Target, a DUF1904 family protein from an unclassified Mesoplasma: MPNIRIKGANKALVQSYATKISELSGLLNCSEDKIFIIDEGLETIYADAKVKNPVYVVVEWKQRRDQEQLMSQHLTQHFKDYSSSVRVTFRDFDNQWYINGIKS

Starting binder, a nanobody numbered sequentially along its chain: EVQLVESGGGQVETGGSLRLSCQASGSTFSDLTMAWFRQRPGKEREFVATIRWDNNITTYGSSVKGRFTISRDNAKSTVYLQMNSLKPEDTAVYYCYALSSYLLSWGQGTQVTVSS

Modelled complex:
Amino acid sequence: MPNIRIKGANKALVQSYATKISELSGLLNCSEDKIFIIDEGLETIYADAKVKNPVYVVVEWKQRRDQEQLMSQHLTQHFKDYSSSVRVTFRDFDNQWYINGIKS
Amino acid sequence: EVQLVESGGGQVETGGSLRLSCQASGSTFSDLTMAWFRQRPGKEREFVATIRWDNNITTYGSSVKGRFTISRDNAKSTVYLQMNSLKPEDTAVYYCYALSSYLLSWGQGTQVTVSS
Repeated sequence: MPNIRIKGANKALVQSYATKISELSGLLNCSEDKIFIIDEGLETIYADAKVKNPVYVVVEWKQRRDQEQLMSQHLTQHFKDYSSSVRVTFRDFDNQWYINGIKS
Repeated sequence: EVQLVESGGGQVETGGSLRLSCQASGSTFSDLTMAWFRQRPGKEREFVATIRWDNNITTYGSSVKGRFTISRDNAKSTVYLQMNSLKPEDTAVYYCYALSSYLLSWGQGTQVTVSS
């Protein structure tokens, strides 16, 4: 159930990342309908002058420590031509996930 | 960039076996997570198997688990898919896939046809 929250990229780049949900679901071994790509907007992220177009990503999921490296690589590759710094962090959600009122 | 070339496809009878190969060139293979996807007639591309670069952990799609085995030979820059107990529903174009922090690449595909 990955929620992938993306800040610092324009709408077209985030939309193009969403076209990769099918391959990502396979690599993560999860259903496609369980992956949300959340466009949190093209916000100003201030960084050192050498950092171009920083992108900040928070991945919210039920703990998948063995897949953190893979998820980070997949995100980084997508944004590499736009950003010199794709920062990915993870929030592990335990048994508190409800979908349409039903505990998942 | 990396170029991925699949081989080993062909026609086989139900219950038979095939081994697909994918040779990578143009990048450091040991840095790549490798995978196989397939596209069955009239269907969208679907995941088959993956093998991680960093720990060789393998993952399989539910429809192929127990019948297919992914492996890699870093010295030959090659990933393999051993397909056993083939069924007509395994008929598809099989695609090699490579991923790292700096590239994502698809092969051109190799046809596998499983006859009744």

The site spans target helix residues, including E23, G26, L27, Q69, L70, Q73, H74, T76 and Q77, and loop residues such as N29 and D66. Every structure and outcome here is a model's prediction, not a measurement. All mutations are in the binder, and each mutant is compared with the baseline, the best design so far.

Tighter or looser binding after S100E + L103R + L104M?

Prediction: Much looser. In the baseline's CDR3, L104 rests against target Q77, while S100 and L103 only graze the site. The mutant adds charges and swaps leucine for flexible methionine. It has no reliable pose, and no single mutation can be blamed.

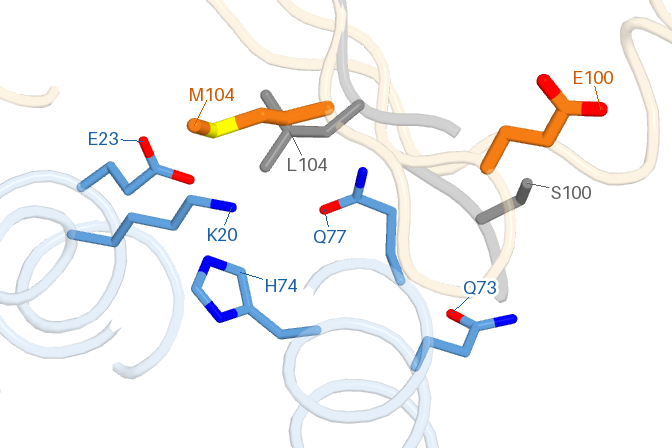
L104M and S100E, overlaid on the baseline pose near target E23, Q73 and Q77, with old side chains gray, new ones orange and target residues blue. These views use one predicted model apiece and draw its polar contacts as dashes; a bond that most other predictions lack is treated as absent in the text.

Is Y97H likely to gain or lose affinity?

Prediction: Likely to lose a great deal. Y97 in CDR3 hydrogen-bonds to target E23 and packs against E23 and L27. The model cannot place the mutant confidently, perhaps because histidine is too short and polar to do both jobs.

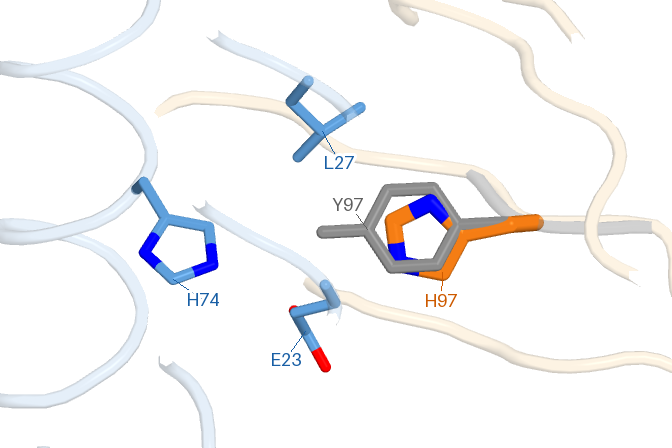
Y97H, overlaid on the baseline pose near target E23, L27 and H74.

What is the expected affinity change for D31N?

Prediction: None to speak of. D31 in CDR1 has no steady contact, and asparagine only brushes target Q73. The charge seems to matter little, and the baseline stays.

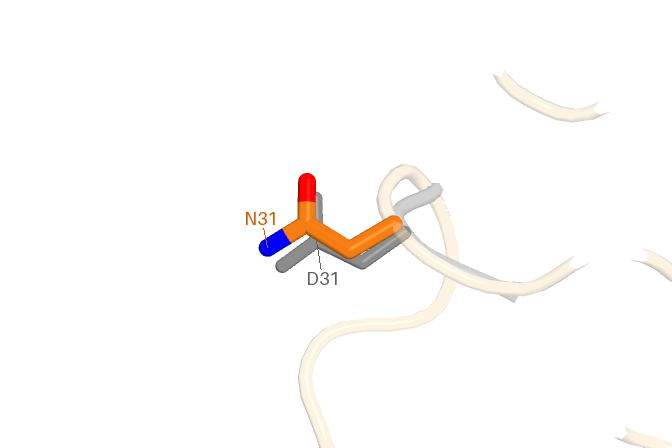
D31N, with no target residue close enough to be drawn.

Up, down or flat: how does R52K affect binding?

Prediction: Down. R52 in CDR2 hydrogen-bonds to the backbone of target D66 and packs against target L70. Lysine keeps the bond, but both it and binder T33 lose their packing on L70. That probably outweighs a new contact between binder L99 and target Q73.

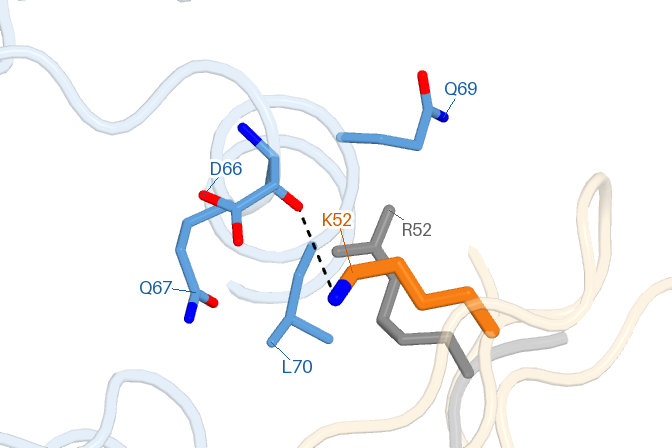
R52K beside target D66, Q67 and L70.

Does L99T make the binder less sticky?

Prediction: Yes, far less. L99 in CDR3 lies against target H74. The mutant yields no trustworthy pose, which suggests that small, polar threonine cannot replace leucine's hydrophobic surface.

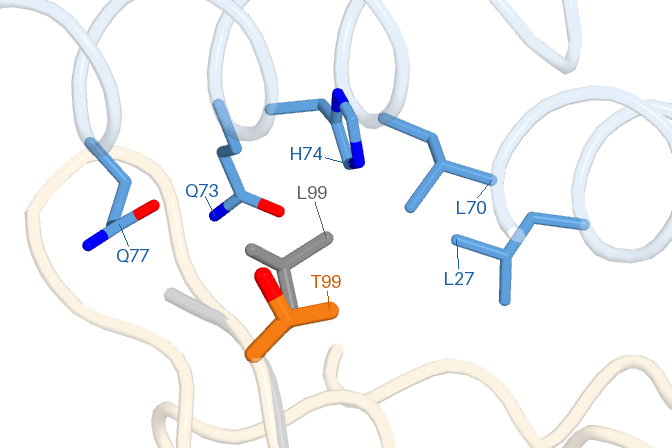
L99T, overlaid on the baseline pose near target L70, H74 and Q77.

Tighter or looser binding after Y97F + S101T + L104W?

Prediction: Much looser. These CDR3 mutations remove the hydroxyl that bonds to target E23, add a branch at S101, and put a bulky ring against target Q77. S101 normally packs against target T76 and bonds backbone to backbone with Q77. With no dependable pose, any of these changes could be responsible.

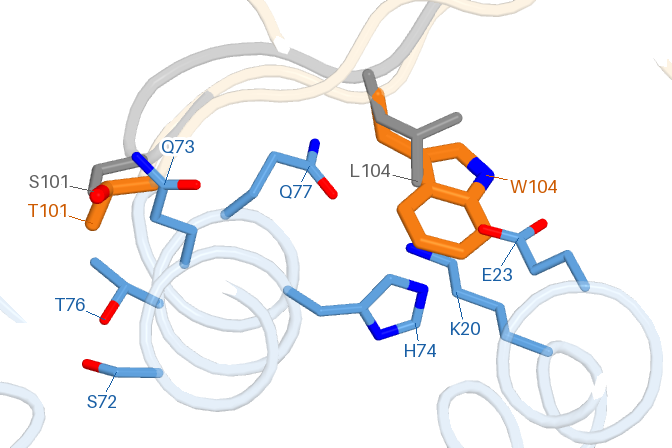
L104W and S101T, overlaid on the baseline pose near target E23, T76 and Q77.

Is S100G likely to gain or lose affinity?

Prediction: Likely to lose affinity. S100 only grazes target Q73 and Q77. Glycine still grazes Q73, and binder Y102 gains packing on target T76. The contacts do not explain the decline, though glycine may make CDR3 too flexible.

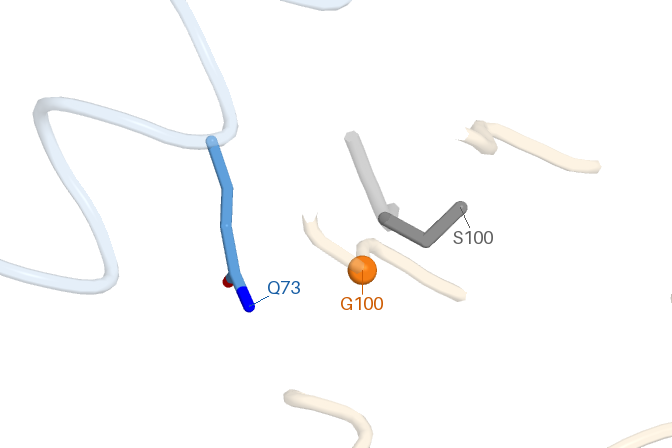
S100G beside target Q73.

What is the expected affinity change for Y97F + S100R + L104Y?

Prediction: A large decrease. Phenylalanine again cannot hydrogen-bond to target E23, while larger side chains arrive where CDR3 faces target Q73 and Q77. No convincing pose emerges. Y97F is a suspect, but it is never tested alone.

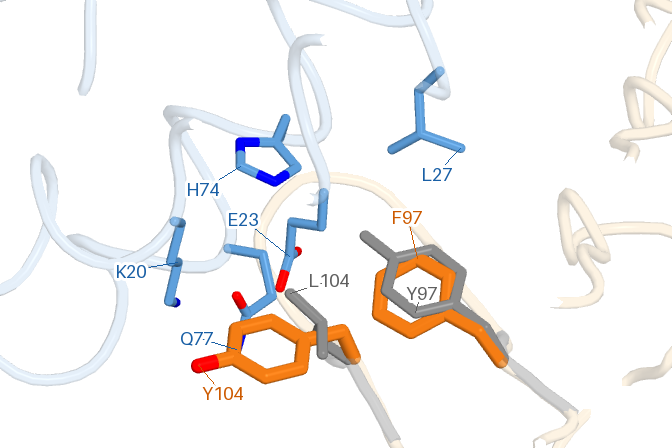
L104Y and Y97F, overlaid on the baseline pose near target E23, L27 and Q77.

Up, down or flat: how does L99R affect binding?

Prediction: Sharply down. A long, charged side chain replaces the leucine against target H74, and the model finds no reliable pose. Together with L99T, this suggests that the spot needs nonpolar packing.

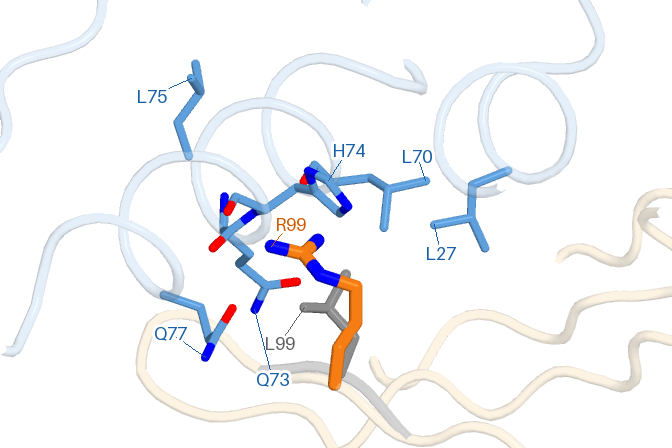
L99R, overlaid on the baseline pose near target L27, L70 and H74.

Does T59V + L99I + Y102P make the binder less sticky?

Prediction: Yes, far less. T59 in CDR2 touches target N29, L99 covers target H74, and Y102 skims target Q77 and K80. Valine removes a hydroxyl, isoleucine moves a branch and proline constrains CDR3. The mutant cannot be placed confidently, and these effects cannot be separated.

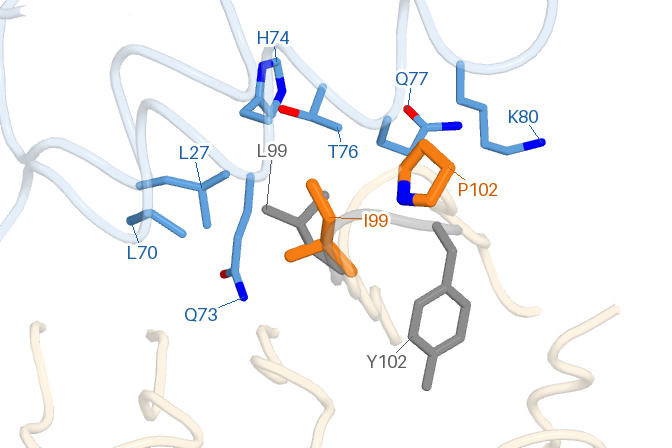
L99I and Y102P, overlaid on the baseline pose near target H74, Q77 and K80.

Tighter or looser binding after T33V + D54S + I57Y?

Prediction: Tighter. In CDR1, valine keeps threonine's packing on target L70 and offers a more hydrophobic partner. In CDR2, S54 loses aspartate's faint contact with target Q69, and position 57 still has no steady contact. Binder R52 gains a hydrogen bond to target Q67. The credit cannot be divided, and all three mutations enter the baseline.

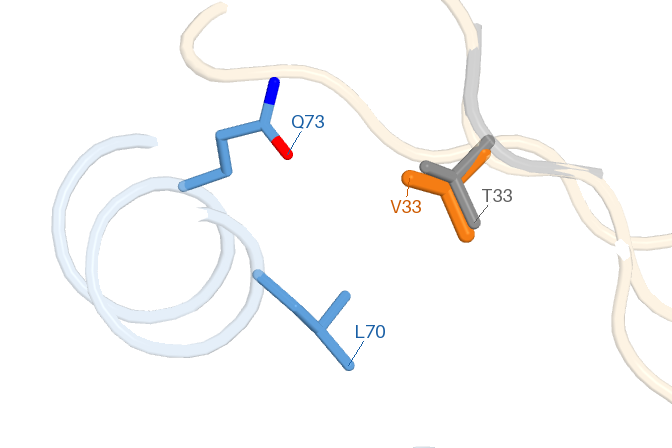
T33V beside target L70 and Q73.

Is S101G likely to gain or lose affinity?

Prediction: Likely to lose affinity. Glycine gives up the packing on target T76 and the backbone bond with target Q77, bonding to target Q73 instead. Binder D31 and L99 gain contacts with Q73, and Y102 with T76, while W53 loses its packing on target Q69. As with S100G, a floppier loop may be the cost.

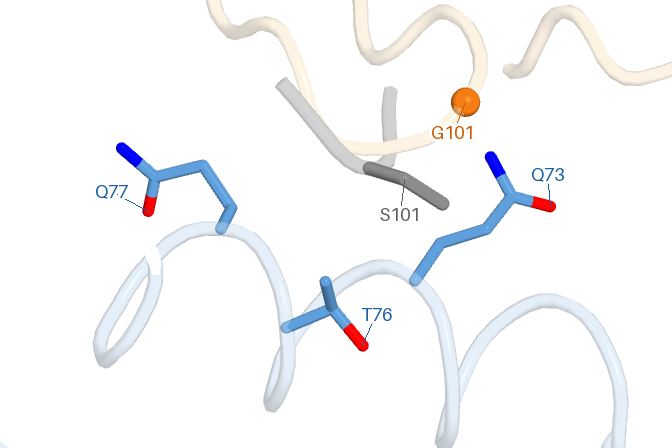
S101G beside target Q73, T76 and Q77.

What is the expected affinity change for Y57H?

Prediction: None to speak of. Neither ring makes steady contact from this CDR2 position. Binder R52 loses its hydrogen bond to target Q67, which therefore seems dispensable. The baseline keeps Y57.

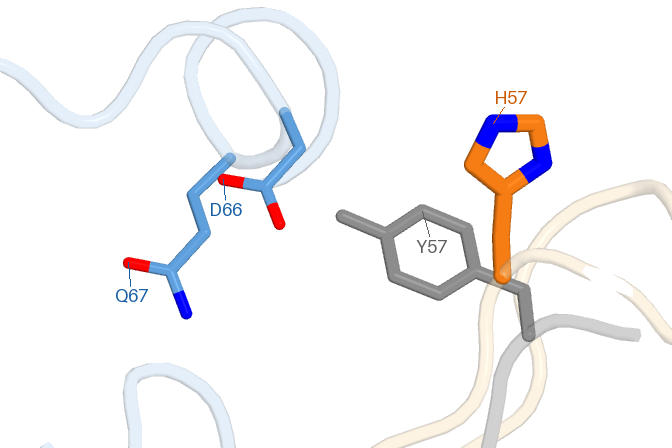
Y57H near target D66 and Q67.

Up, down or flat: how does R52Q affect binding?

Prediction: Up. Glutamine gives up arginine's hydrogen bonds to target Q67 and the backbone of target L27. It keeps the bond to the D66 backbone and, unlike lysine, the packing on L70. Binder S54 now bonds to target Q69, Y57 packs against target Q67 and the D31 backbone bonds to target Q73, although W53 loses its packing on Q69. The shorter, neutral side chain may let its neighbors settle closer. R52Q joins the baseline.

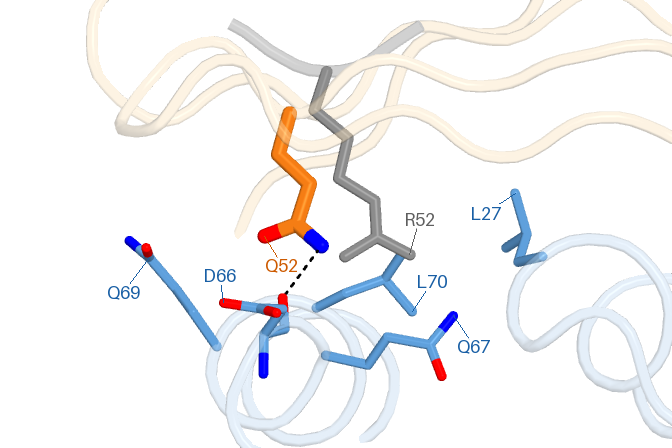
R52Q among target L27, D66, Q67 and L70.

Does Q52R + S101P + L103D make the binder less sticky?

Prediction: Yes, far less. Arginine still reaches target D66 and L70 and packs on Q67, but it undoes the previous gain. Proline loses serine's packing on target T76, and D103, like leucine, only skims target Q77. Binder D31 and S54 lose their hydrogen bonds, and framework F37 loses its packing on target L27. The reversal probably explains part of the drop, but the CDR3 mutations' shares are unknown.

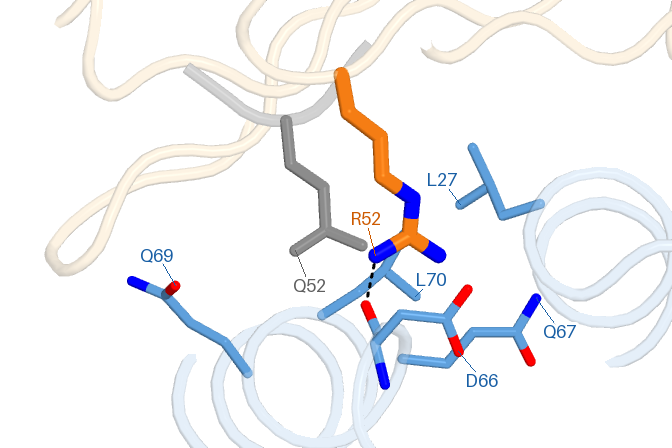
Q52R among target D66, Q67 and L70.

Tighter or looser binding after Y57E + S101A + Y102W?

Prediction: Much looser. Y57 lies against target D66 and Q67, whereas glutamate packs only on D66 and brings like charges together. A101 keeps the packing on target T76 and bonds to the Q77 backbone, W102 stays marginal, and binder D31 loses its bond to target Q73. Repulsion is a plausible cause, though no mutant isolates it.

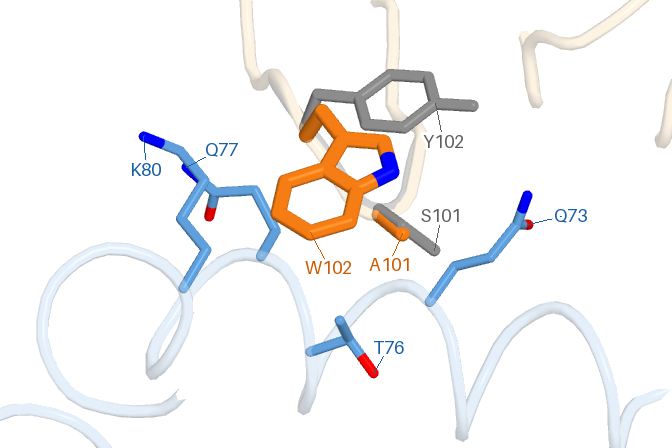
S101A and Y102W near target T76, Q77 and K80.

Is Y102F likely to gain or lose affinity?

Prediction: Likely neither; affinity probably holds. Both rings merely skim target Q77 and K80, so the hydroxyl appears to add little. The baseline keeps Y102.

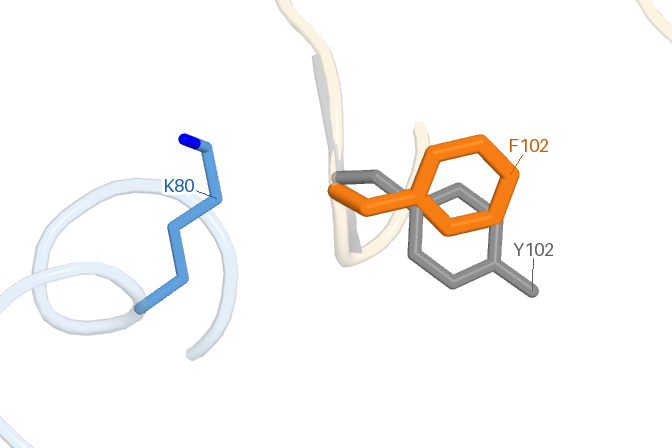
Y102F beside target K80.

The best design overall carries T33V + R52Q + D54S + I57Y. It is predicted to bind far better than the starting nanobody, with a moderately confident interface.

Final binder: EVQLVESGGGQVETGGSLRLSCQASGSTFSDLVMAWFRQRPGKEREFVATIQWSNNYTTYGSSVKGRFTISRDNAKSTVYLQMNSLKPEDTAVYYCYALSSYLLSWGQGTQVTVSS

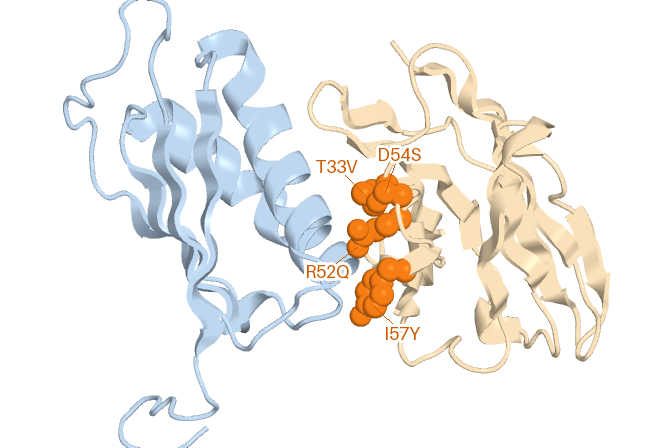
The final complex, with the target pale blue, the binder pale orange and the side chains that differ from the start as orange spheres.

What does this target want from a binder? In CDR3, the predictions favor the starting residues: tyrosine at 97 to bond to target E23 and cover L27, leucine at 99 against target H74, and serine at 101 against target T76. L104 meets target Q77, though it is never changed alone, and the untested framework rings F37 and F47 cover target L27.

In CDR2, the predictions favor neutral glutamine at 52 over arginine or lysine, bonding to the target's D66 backbone while packing on L70. Favored as a group are hydrophobic V33 against target L70, small polar S54 by target Q69, and aromatic Y57 over target D66 and Q67. Positions 31 and 102 tolerate the conservative single swaps tried.

The predictions argue against histidine at 97, polar or charged residues at 99, glycine at 100 or 101 and, more tentatively, an acidic side chain at 57 beside target D66.